# Reading a nanobody's interface with RelE

The surface this nanobody covers on RelE, a bacterial addiction module toxin, brings together a charged helix, a short strand and a largely nonpolar loop.

Target sequence: MKPAIFHPAARETIRAFPTAVKRDLGKAILDLQKGHHLGMPLSRPMPEVAVGVEELRIRDEAGIYRTFYFKKSKRGILIPHACVKKTQKTPKHEVALARKRLKEMWDEEQQTHDRA

Starting nanobody: QVQLVESGGGSVQAGGSLRLSCAASGSTSSIRVMGWFRQAPGKEREGVAALFTGDGDTYYANSVKGRFTVSLDNAKNTVYLQMNSLKPEDTALYYCAASRLRYISLGPSGYYQYWGQGTQVTVSA

Structures and binding effects here are all computed judgments about a modelled interface, not measurements. Residues are numbered sequentially along each chain, not by an antibody scheme. Each mutant is built on, and compared with, the best design so far, called the reference.

## 1. What does R102Y do in CDR3?

It is predicted to be severely damaging. The binder's arginine forms a salt bridge with target D24 and lies against A20 and I58, while its backbone hydrogen-bonds to target D24 and R59. With tyrosine, no reliable binding arrangement emerges.

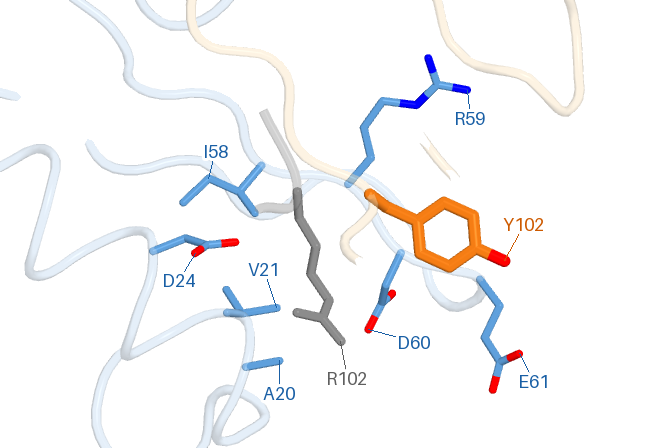
R102Y, with the old side chain gray, the new one orange and target residues, including A20, D24, I58 and R59, blue. Here and below, any dashes link polar atoms that lie close in one sampled model; the text follows the consensus of the predictions, so the two can differ.

## 2. How does R102F compare?

This too is expected to hurt greatly. Phenylalanine lacks tyrosine's hydroxyl, yet the complex is again uncertain. A rigid ring probably cannot replace a flexible, charged chain between the target's helix and strand.

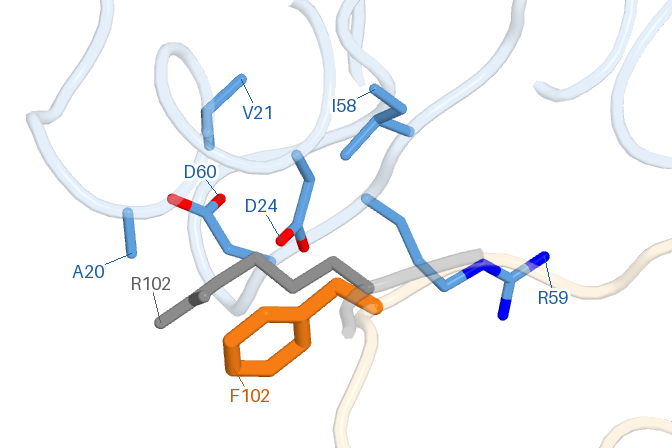
R102F near target A20, D24, I58 and R59.

## 3. What follows from F52M in CDR2?

The modelled interaction gets weaker. The binder's phenylalanine rests against target R59, whereas the methionine mutant has no dependable placement. An aromatic face may suit arginine's flat, positive end better than a flexible chain does.

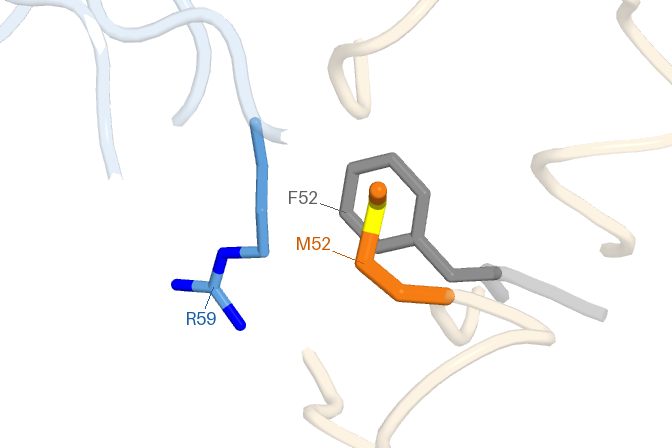
F52M beside target R59.

## 4. What happens with D57E+Y103M?

The pair is predicted to be highly advantageous and enters the reference. In CDR2, glutamate lies against target R59, where aspartate made a salt bridge. In CDR3, methionine keeps tyrosine's contacts with target D24, L42 and I58 and adds K27 and A28. Binder Y111 also gains a hydrogen bond to target D31 and contact with L42. Methionine may fit the helix more closely, but neither edit can be credited alone.

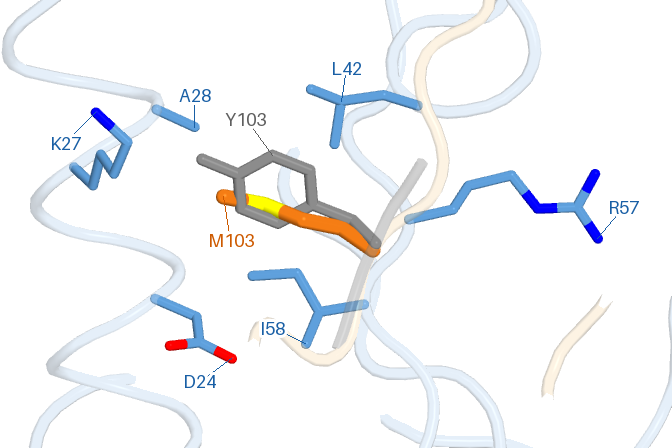
Y103M among target D24, K27, A28, L42 and I58.

## 5. Where does Y59N lead?

This CDR2 edit is predicted to impair binding. Asparagine still touches target P41, as tyrosine does, but binder M103 loses target K27. A broad ring plausibly covers proline better than a small amide.

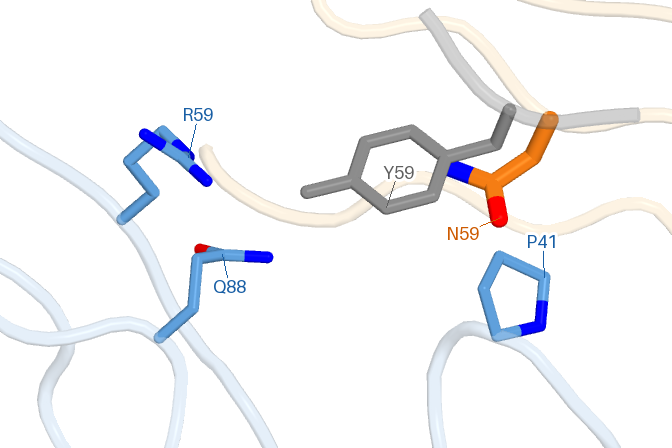
Y59N with target P41, R59 and Q88.

## 6. What is the effect of S105A?

It is predicted to be strongly deleterious. This CDR3 serine sits against target L42, and with alanine the binder cannot be placed reliably. That contact alone does not explain so large an effect; the hydroxyl may help shape the loop.

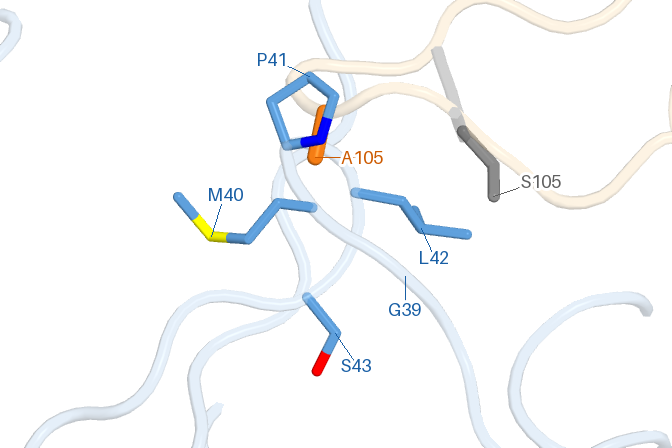
S105A laid onto the earlier design's pose, near target M40, P41 and L42.

## 7. How does R102G+S105Y fare?

The modelled interaction gets much weaker. Binder R102, although near the like-charged target R23, bonds to target D24 and R59, and binder S105 touches target L42. The mutant yields no trustworthy complex. Glycine may loosen the loop and tyrosine may crowd it, but their effects cannot be separated.

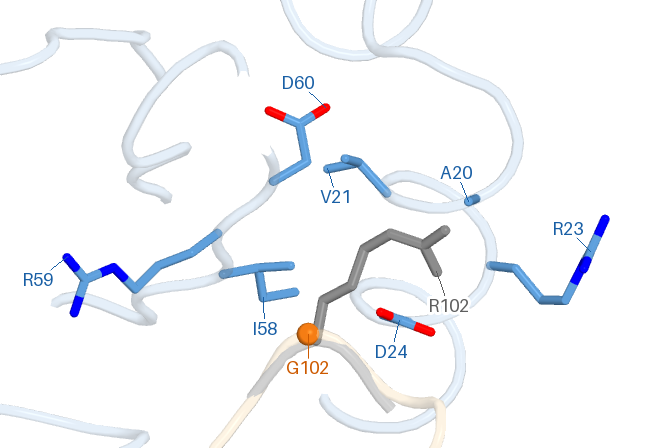
R102G near target R23, D24, I58 and R59.

## 8. What does F52A change?

It is expected to hurt. Alanine makes no lasting target contact, and although binder I104 now reaches target R59, this apparently does not replace the ring. As with methionine, the missing aromatic face is a likely cause.

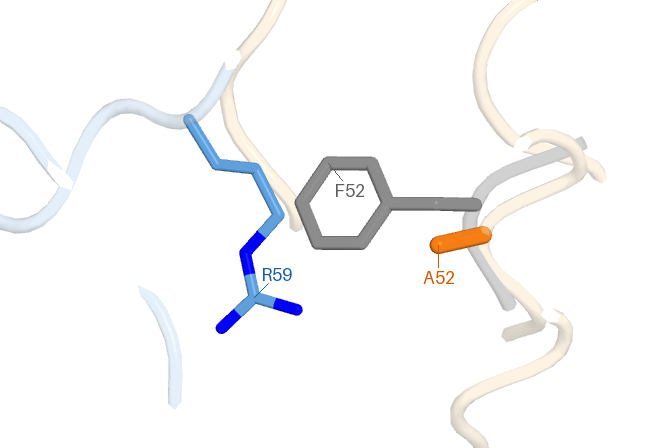
F52A beside target R59.

## 9. What comes of Y111K in CDR3?

The edit is predicted to be damaging. Tyrosine spreads over target K27, D31, L38 and L42 and hydrogen-bonds to D31. Lysine could in principle pair with that aspartate but only grazes it, and binder M103 loses target K27. Broad coverage seems to count for more than opposite charge.

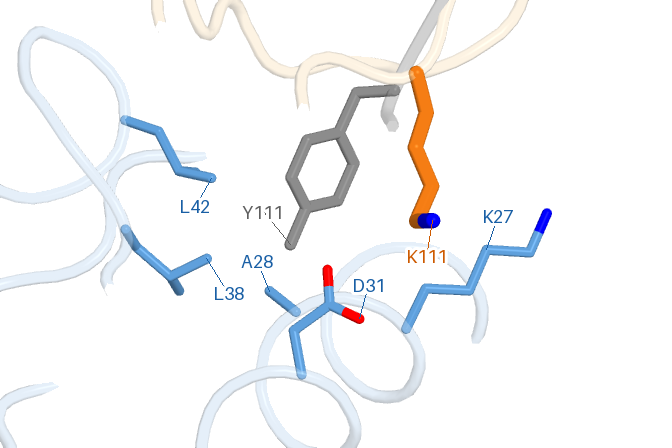
Y111K with target K27, D31, L38 and L42.

## 10. What about P108M?

Binding is predicted to improve, and the edit is carried forward. This CDR3 proline has no consistent target contact, while methionine reaches target D31, H36 and L38. Binder S105 also gains a hydrogen bond to the backbone of target L38. The longer side chain probably covers previously unused surface.

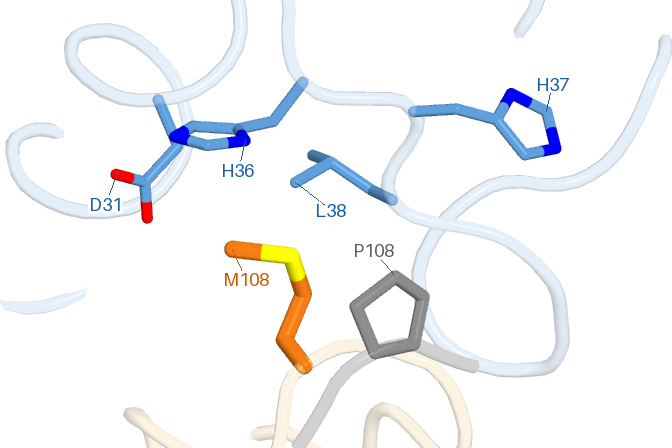
P108M with target D31, H36 and L38.

## 11. How does S105V play out?

It is predicted to be deleterious. Valine still meets target L42 but cannot make serine's bond to the L38 backbone. Binder M108 loses target D31 and L38, and binder M103 loses K27. New contacts, a salt bridge from binder R32 to target E61 and binder R102 against target I58, do not compensate. Together with alanine, this suggests the hydroxyl matters.

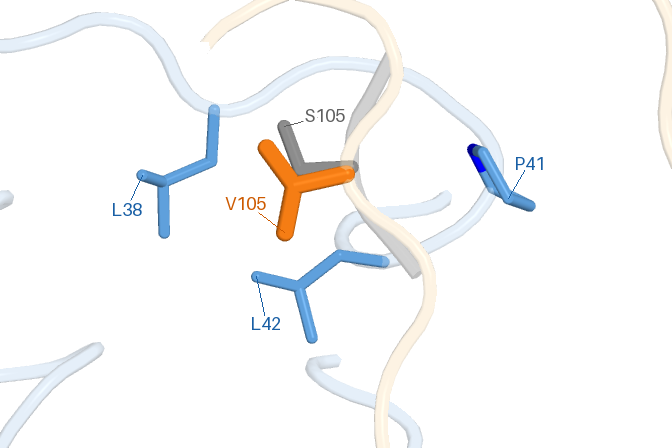
S105V near target L38, P41 and L42.

## 12. What does G54S do in CDR2?

It is predicted to be neutral and is not kept. Where glycine has no stable contact, serine hydrogen-bonds to target R59, and binder L106 gains a backbone bond with target M40. Extra hydrogen bonds need not pay, perhaps because they replace bonds to water.

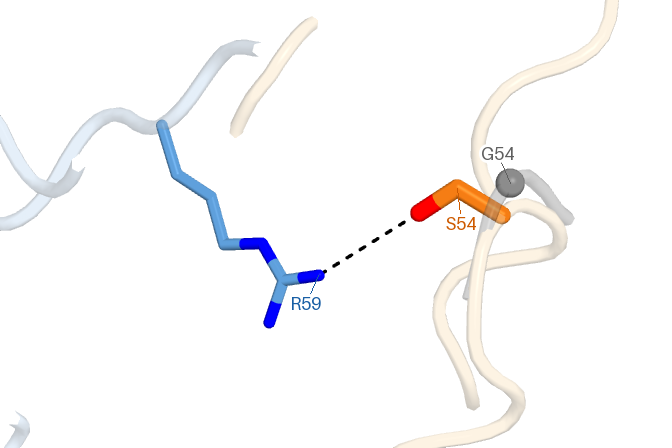
G54S beside target R59.

## 13. And G110S in CDR3?

This is predicted to be tolerated, without gain, so the reference stands. Glycine only brushes target K27, and serine makes no persistent contact. The position appears peripheral.

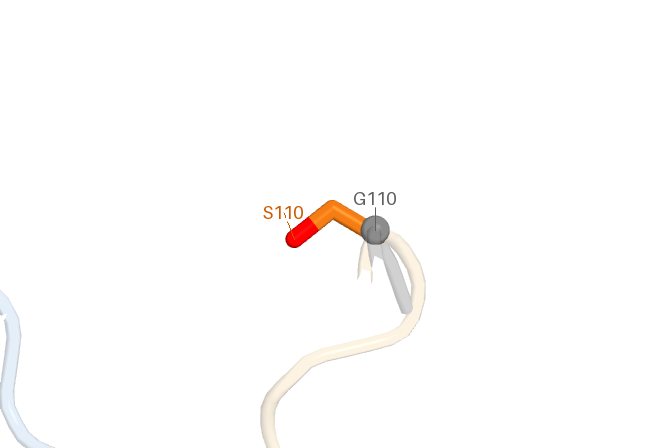
G110S, with no target residue close enough to be drawn.

## 14. What results from R32H+F52W?

The modelled interaction is about unchanged, and the pair is left behind. In CDR1, neither arginine nor histidine holds a target contact. Tryptophan lies against target R59 as phenylalanine does, consistent with an aromatic preference, though the edits could offset each other. Binder R102 loses its salt bridge to target D24 with no evident net cost.

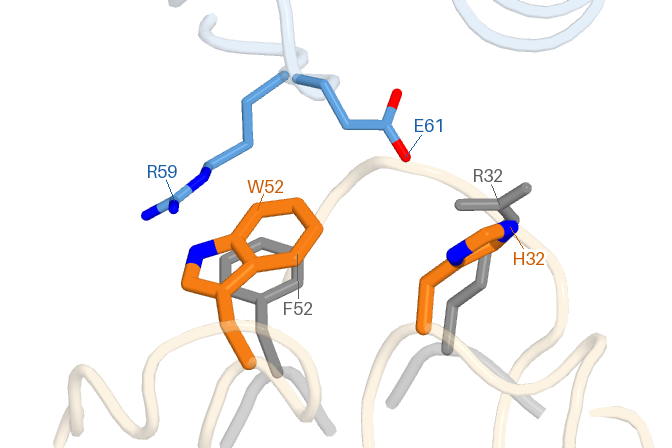
F52W and R32H with target R59 and E61.

## 15. Where does I104R take the design?

It is predicted to impair binding severely. This CDR3 isoleucine lies on target P41 and pairs its backbone with that of L42. With arginine, no credible complex is found. Losing a compact nonpolar contact and bringing positive charge near target R57 and R59 could both contribute.

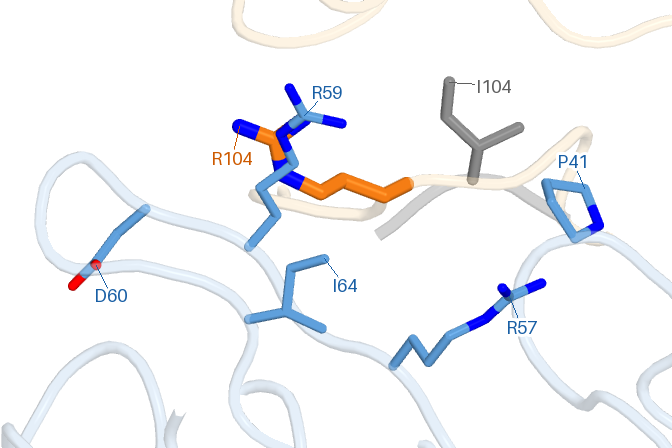
I104R laid onto the earlier design's pose, near target P41, R57 and R59.

## 16. What is the outcome of G107V?

This CDR3 edit is predicted to be beneficial and joins the reference. Glycine scarcely reaches target L38, whereas valine settles against G39, and binder L106 gains a backbone bond with target M40. Valine may both add contact and steady the loop. Binder R102 again loses its salt bridge to target D24, so that bridge alone is unlikely to explain the preference for arginine.

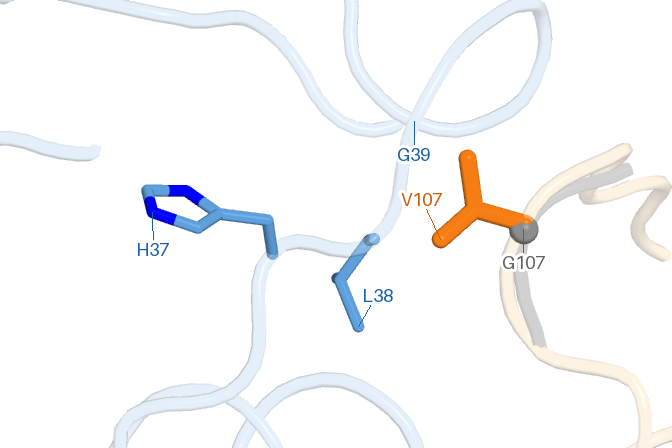
G107V near target H37, L38 and G39.

## What does this target want from a binder?

The best design carries D57E+Y103M+G107V+P108M. Its interface is modelled with confidence, and it is predicted to bind far better than the starting nanobody.

Final nanobody: QVQLVESGGGSVQAGGSLRLSCAASGSTSSIRVMGWFRQAPGKEREGVAALFTGDGETYYANSVKGRFTVSLDNAKNTVYLQMNSLKPEDTALYYCAASRLRMISLVMSGYYQYWGQGTQVTVSA

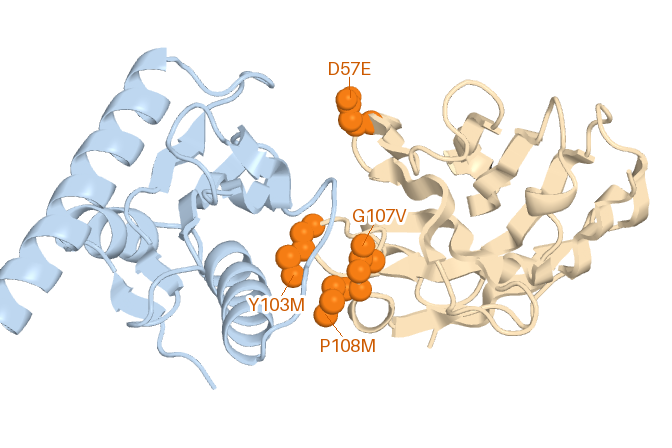
The final complex, with the target pale blue, the binder pale orange and side chains that differ from the start as orange spheres.

Against the target's helix, the predictions favor arginine at binder position 102, with backbone bonds to target D24 and R59, and tyrosine at 111, bonded to target D31. Binder L101 and M103 also cover the helix, though M103 is supported only together with E57.

Along the target's loop from H36 to L42, they favor nonpolar side chains at binder positions 104, 107 and 108, with a small hydroxyl-bearing serine at 105. Around target R59, the favored arrangement has an aromatic ring at binder 52, acidic D55 and E57, and binder Y59, which also covers target P41.

The predictions argue against rings at binder 102, arginine at 104, nonpolar replacements for S105, and giving up the rings at 52, 59 or 111.